Designing an antibody Fv against an actinomycete 10 kDa chaperonin

The target is the 10 kDa chaperonin from Actinomycetes: MARSEITAQPTSARDGLELSFESANADGNSVANTGQQVTVVRSSASSDRLVTQVTGGVVRGLALNDPDVTVPAGSTVVLGPWPTIYNQDDGTVHLDYDDETSLEVAVIEVG

The starting antibody Fv is: VH: EVQLQQSGTVLARPGASVKMSCEASGYTGKLRIIHWVKQRPGQGLEWIGAILDVLNIASYIQKFKGKAKLTAVTSTTSVYMELSSLTNEDSAVYYCTLMDHQRILQYWGQGTLVTVSA VL: EIVLTQSPVTLSVTPGDSVSLSCRASRDINFALHWFQQTSHESPRLLIKYAFELDSGIPSRFSGSGSGTDFTLSINSVETEDFGMYFCQQFYSQPYTFGGGTKLEIK

Numbering is sequential along each chain. Antibody residues are always marked heavy or light, and all others belong to the target. The site combines hydrophobic strand residues, including Val40, Val78 and Ile108, with the surrounding loops. At the outset the heavy chain covers Thr11, Leu19, Val40, Pro81 and Ile108, while the light chain meets Val59, Leu64, Asp66, Pro67 and Pro83. All structures and binding outcomes here come from computation, and none has been measured.

The first candidate puts valine in place of heavy Ile57, a CDR-H2 residue resting on Val40. It ranks lower than the start, and no reliable pose emerges. The starting arrangement may need isoleucine's extra reach.

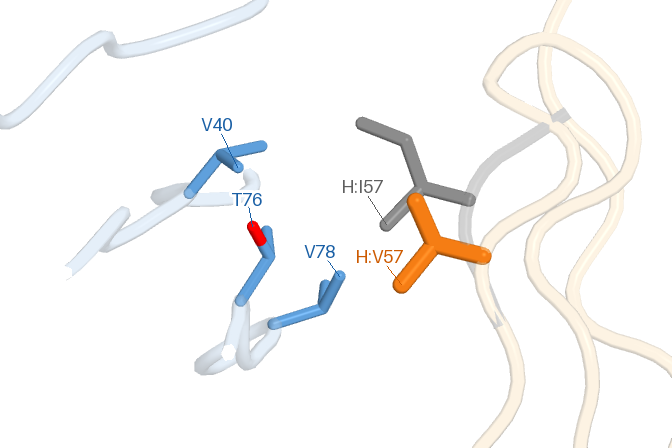
Valine in place of heavy Ile57 near Val40, Thr76 and Val78, with the old side chain gray, the new one orange and target residues blue. These views use one predicted model apiece and draw its polar contacts as dashes; some don't hold up in repeat predictions, and the text doesn't count them.

Next come glutamate in place of heavy Leu52, which grazes Ile108, and asparagine in place of heavy Met99, which brushes Gly80 and Pro81. The pair comes out behind in the prediction and cannot be placed with confidence. Polar groups may be poor partners for these largely nonpolar spots.

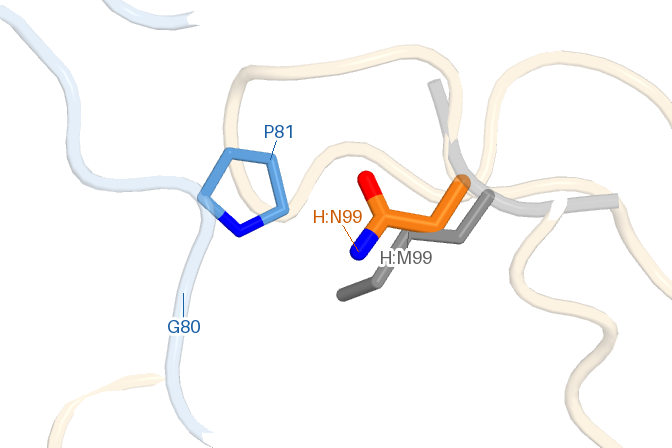
Asparagine in place of heavy Met99, beside Gly80 and Pro81.

Phenylalanine in place of heavy Ser59, just within reach of Thr76, is paired with valine in place of light Tyr50, which lies against Pro83. This ranks lower, again with an uncertain pose. Crowding near Thr76 or losing the ring against proline could be responsible.

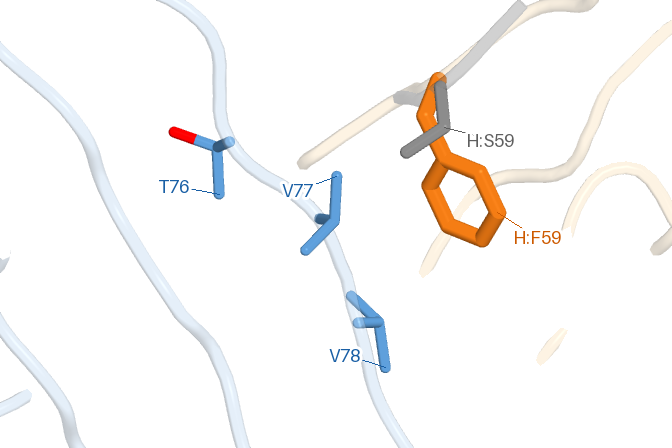
Phenylalanine in place of heavy Ser59, with Thr76, Val77 and Val78.

Another candidate has lysine in place of light Arg27, tyrosine in place of light Phe31, tryptophan in place of light Tyr50 and leucine in place of light Phe91. The arginine has no stable partner, while the others meet Val59, Pro83 and, faintly, Tyr86, respectively. The ranking hardly moves. Light Tyr31 adds Arg60, but the other new residues find no lasting contact and heavy Leu31 leaves Ile108, so gains and losses may cancel.

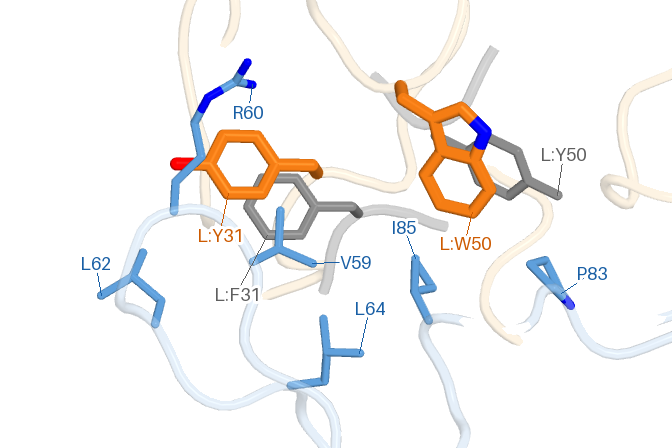
Tyrosine in place of light Phe31 and tryptophan in place of light Tyr50, with Val59, Arg60 and Pro83.

Aspartate goes in place of both light Asn30, which sits against Leu64, and light Ser93, which skims Asp68. The result is about level with the start. Light Asp30 keeps Leu64 and hydrogen-bonds to the backbone and side chain of Asn65, a gain perhaps offset as heavy Arg103 stops packing against Gly80 and Pro81.

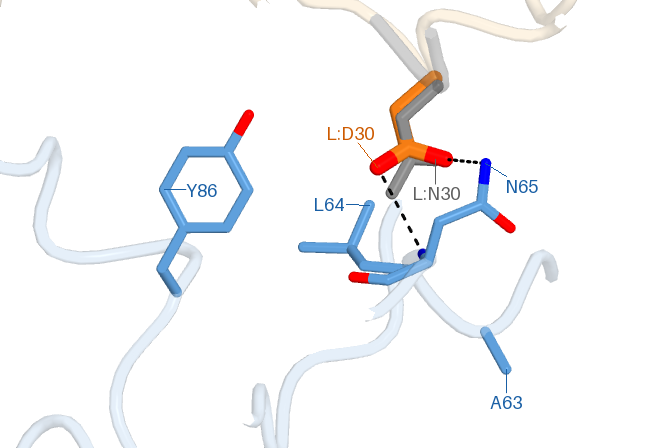
Aspartate in place of light Asn30, near Leu64, Asn65 and Tyr86.

Alanine in place of light Ser93 removes the hydroxyl from the residue skimming Asp68. This comes out ahead in the prediction and becomes the working design. The alanine only brushes Pro67, but the pose shifts. Heavy Lys30 gains Val110 and a backbone hydrogen bond to Gln36, heavy Leu31 trades Ile108 for Pro81, and heavy Arg103 loses its packing on Gly80 and Pro81. The benefit probably comes through this resettling, since the local contact explains little.

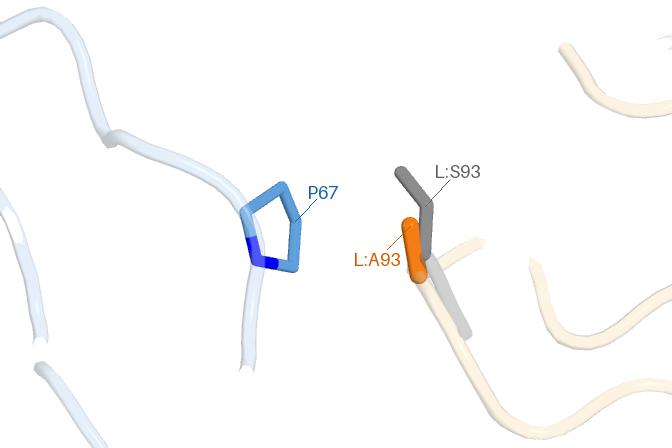
Alanine in place of light Ser93 beside Pro67, with the old binder laid onto the new pose.

On this background come alanine in place of heavy Asp53, methionine in place of heavy Leu55, lysine in place of heavy Arg103 and phenylalanine in place of light Tyr92. The aspartate grazes Arg14, the leucine meets Ile108 and the tyrosine meets Pro67. The arginine forms a salt bridge with Asp66, hydrogen-bonds to the Pro81 backbone and leans on Pro83. The candidate ranks far lower. It has no dependable pose, and the blame cannot be assigned to any one change.

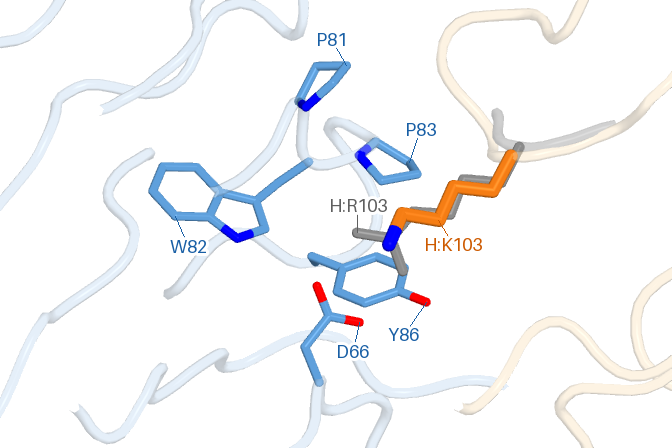
Lysine in place of heavy Arg103 near Asp66, Pro81 and Pro83, with the variant laid onto the earlier design's pose.

Isoleucine in place of heavy Leu31 is tried with histidine in place of light Phe31. The leucine contacts Gln36, Gln37, Pro81 and Val110, its backbone bonding to Gln36, and the phenylalanine covers Val59 and Leu62. The prediction is much the same. In a shifted pose, heavy Ile31 meets Val38 and Val110, while light His31 only grazes Gly61 and Leu62. A new hydrogen bond to Ser75 may help balance those lost at Gln36 and Pro81.

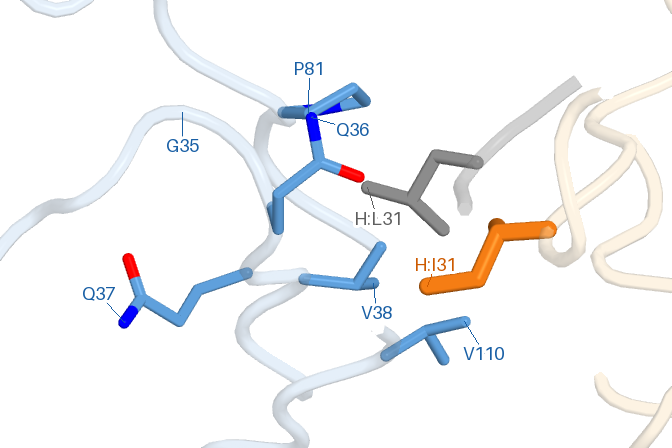
Isoleucine in place of heavy Leu31, among Gln36, Val38, Pro81 and Val110.

The next candidate puts tyrosine in place of heavy Leu55, which rests on Ile108, and asparagine in place of heavy Arg103, the partner of Asp66, Pro81 and Pro83. It ranks higher, and both changes join the working design. The pose moves again, with heavy Tyr55 spanning Leu17, Leu19 and Ile108. Heavy Asn103 keeps the bond to the Pro81 backbone without the salt bridge, heavy Leu52 gains Val38 and Val78, and heavy Lys30 moves over to Thr11. Fuller coverage of the hydrophobic patch is a plausible reason, though neither change is tested alone.

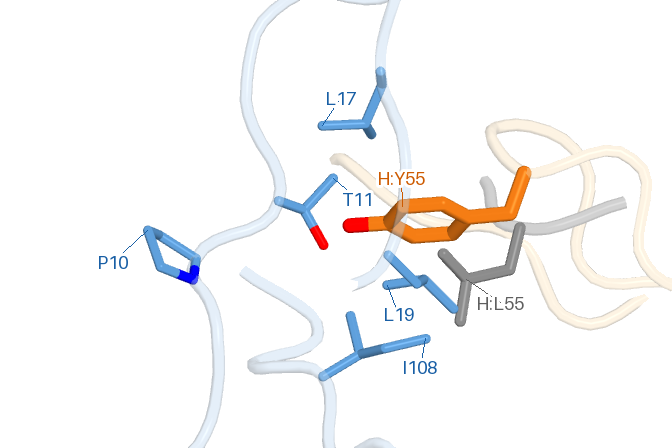
Tyrosine in place of heavy Leu55 near Leu17, Leu19 and Ile108, with the old binder laid onto the new pose.

Valine in place of heavy Ile57 returns, now that the isoleucine only skims Leu19, Val40 and Thr76. This time the ranking holds about steady. Valine makes the same faint contacts, suggesting that the extra carbon matters less in this pose.

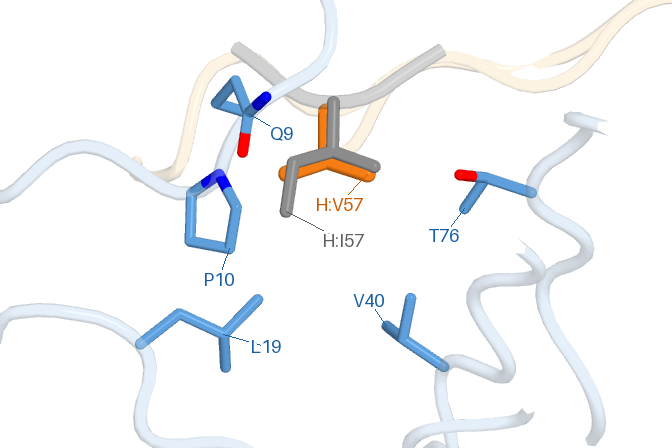
Valine in place of heavy Ile57, with Leu19, Val40 and Thr76.

Leucine goes in place of heavy Ser59, which now hydrogen-bonds to the Thr76 backbone and touches Val77. The candidate comes out behind in the prediction. Leucine exchanges those contacts for Val78, and heavy Leu52 loses Val38. The added bulk may sit awkwardly against this strand.

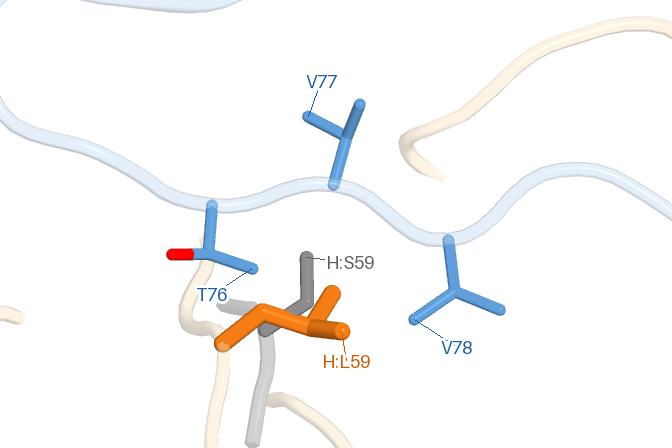
Leucine in place of heavy Ser59, alongside Thr76, Val77 and Val78.

Histidine in place of heavy Tyr55 and phenylalanine in place of heavy Ile57 alter the residues around Leu19. With them come asparagine in place of light Asp28, which hydrogen-bonds to Asn65, and phenylalanine in place of light Tyr92, which bonds to the backbone of Asn65 and Asp66. Together they fall far behind in the prediction. Heavy Phe57 fits against Leu19, Phe21, Val40 and Thr76, and light Asn28 still reaches Asn65. However, heavy His55 gives up Leu17 and Ile108, and light Phe92 keeps its packing but loses the hydrogen bonds. Either loss could contribute.

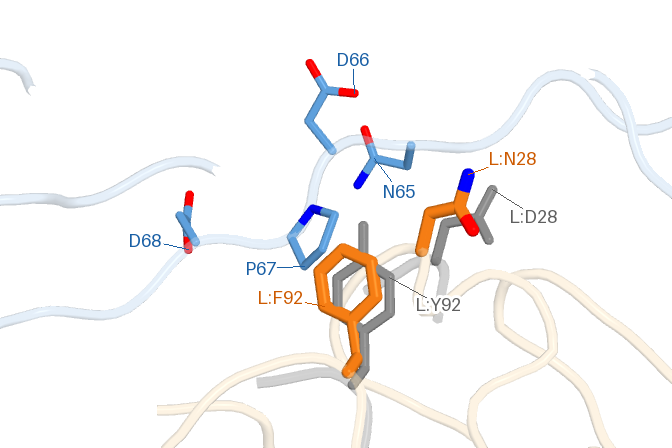
Phenylalanine in place of light Tyr92 and asparagine in place of light Asp28, with Asn65, Asp66, Pro67 and Asp68.

Valine then goes in place of both heavy Ile57, loosely touching Leu19, Val40 and Thr76, and heavy Ala58, at the edge of Thr76. The candidate roughly ties with the working design. Heavy Val57 settles on Val40, heavy Val58 stays peripheral and heavy Leu52 loses Val38, apparently an even exchange.

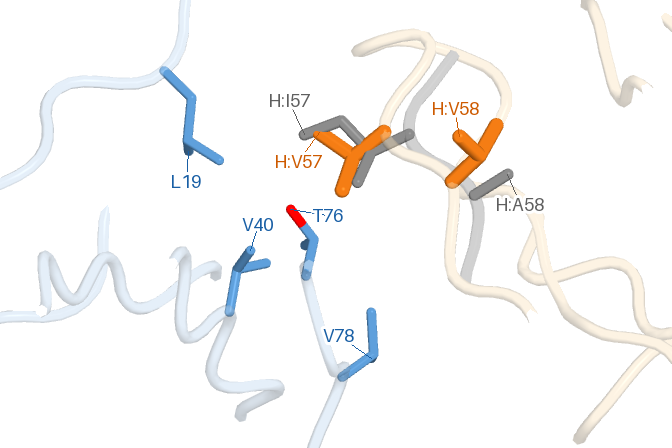
Valines in place of heavy Ile57 and heavy Ala58, near Leu19, Val40 and Thr76.

Alanine in place of heavy Ser59 removes the hydroxyl that bonds to the Thr76 backbone. The ranking is essentially unchanged. Alanine only brushes Thr76, Val77 and Val78, so the hydrogen bond looks dispensable, and leucine's earlier cost more likely reflects size.

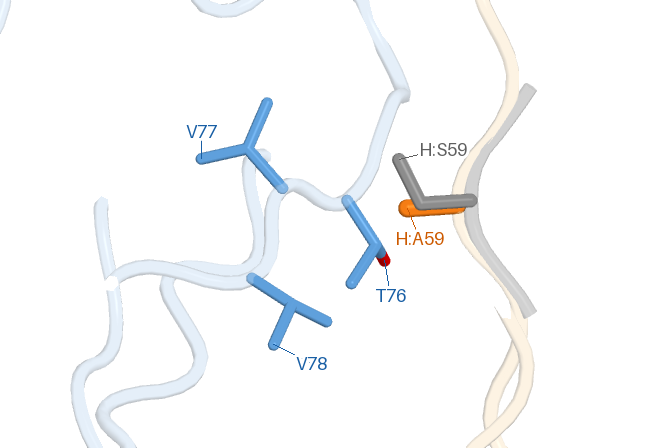
Alanine in place of heavy Ser59, with Thr76, Val77 and Val78.

Leucine in place of heavy Ser59, the partner of Thr76 and Val77, is now combined with proline in place of light Arg27, aspartate in place of light Asn30 and tyrosine in place of light Phe52. The arginine pairs with Asp68, the asparagine meets Leu64 and the Asn65 backbone, and the phenylalanine lies on Arg60. The set ranks about level and is not kept. Heavy Leu59 again meets Val78, light Tyr52 stays on Arg60 and the salt bridge disappears. Light Asp30 adds a bond to the Asn65 side chain, which may compensate.

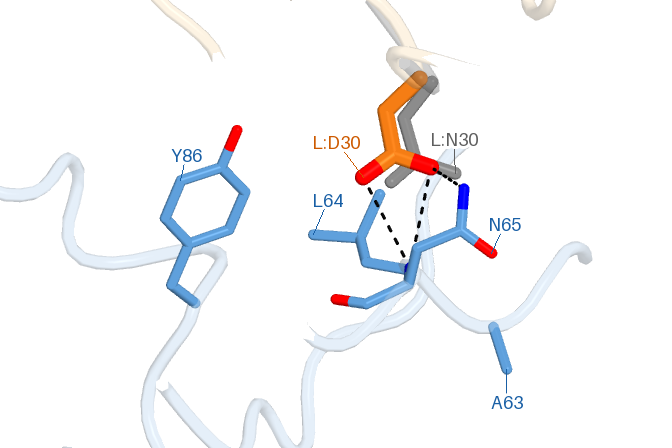
Aspartate in place of light Asn30, with Ala63, Leu64, Asn65 and Tyr86.

A further candidate has proline in place of heavy Val54, glycine in place of heavy Asn103, methionine in place of light Ala32 and tyrosine in place of light Gln94. The valine rests on Thr11 and the alanine grazes Tyr86, while the asparagine and glutamine bond to the backbones of Pro81 and Val78, respectively. It comes out ahead in the prediction, and all four changes are kept. Heavy Pro54 meets Thr11 and Arg14, light Met32 lies against Pro83 and Tyr86, and heavy Lys30 extends along Ser12, Ala13 and Arg14. Heavy Gly103 and light Tyr94 make only glancing contact, and some packing on Val38, Leu64 and Val110 goes. The new packing seems to outweigh these losses, though no single change can be credited.

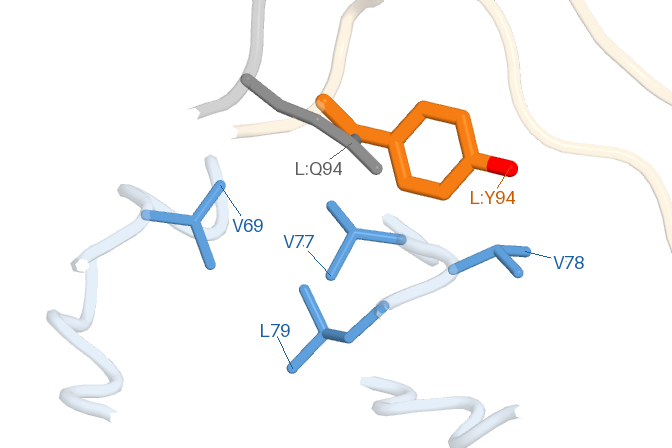
Tyrosine in place of light Gln94, near Val69, Val78 and Leu79.

That candidate is the best overall and ranks far higher than the start in the prediction. It carries heavy Pro54, heavy Tyr55, heavy Gly103, light Met32, light Ala93 and light Tyr94, and its interface is modelled with confidence.

Its sequence is: VH: EVQLQQSGTVLARPGASVKMSCEASGYTGKLRIIHWVKQRPGQGLEWIGAILDPYNIASYIQKFKGKAKLTAVTSTTSVYMELSSLTNEDSAVYYCTLMDHQGILQYWGQGTLVTVSA VL: EIVLTQSPVTLSVTPGDSVSLSCRASRDINFMLHWFQQTSHESPRLLIKYAFELDSGIPSRFSGSGSGTDFTLSINSVETEDFGMYFCQQFYAYPYTFGGGTKLEIK

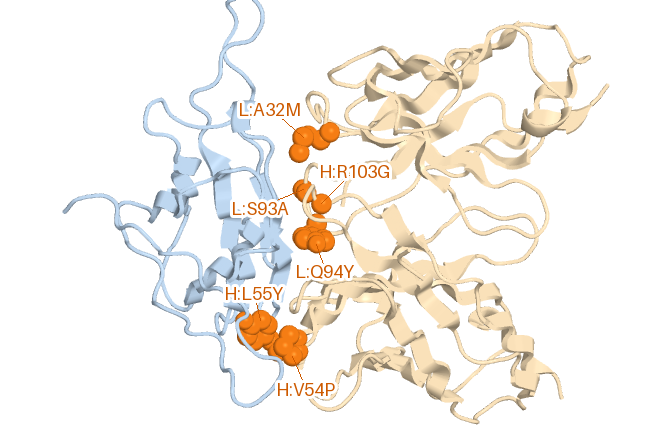
The whole final complex, with the target pale blue, the binder pale orange and side chains that differ from the start as orange spheres.

The predictions favor a binder that covers the target's hydrophobic patches and holds the loops around them. Heavy Tyr55 supplies a large ring across Leu17, Leu19 and Ile108, with a hydrogen bond to Thr11. Heavy Lys30, heavy Leu31 and heavy Pro54 line the loop from Thr11 to Arg14, where heavy Asp53 offers a complementary charge. Nonpolar or aromatic side chains suit Pro81, Pro83 and Tyr86, as heavy Met99, light Met32 and light Tyr50 illustrate. The loop from Asn65 to Asp68 takes polar partners: hydrogen bonds from light Asp28, light Asn30 and light Tyr92, and a salt bridge from light Arg27.

Single changes favor alanine at light position 93 and a small residue at heavy position 59, while isoleucine is the safer choice at heavy position 57. Heavy position 103 does not appear to need a charge. On the weaker evidence of combined changes, the predictions discourage polar replacements at heavy positions 52 and 99, a smaller ring at heavy position 55, and removing the hydroxyl of light Tyr92.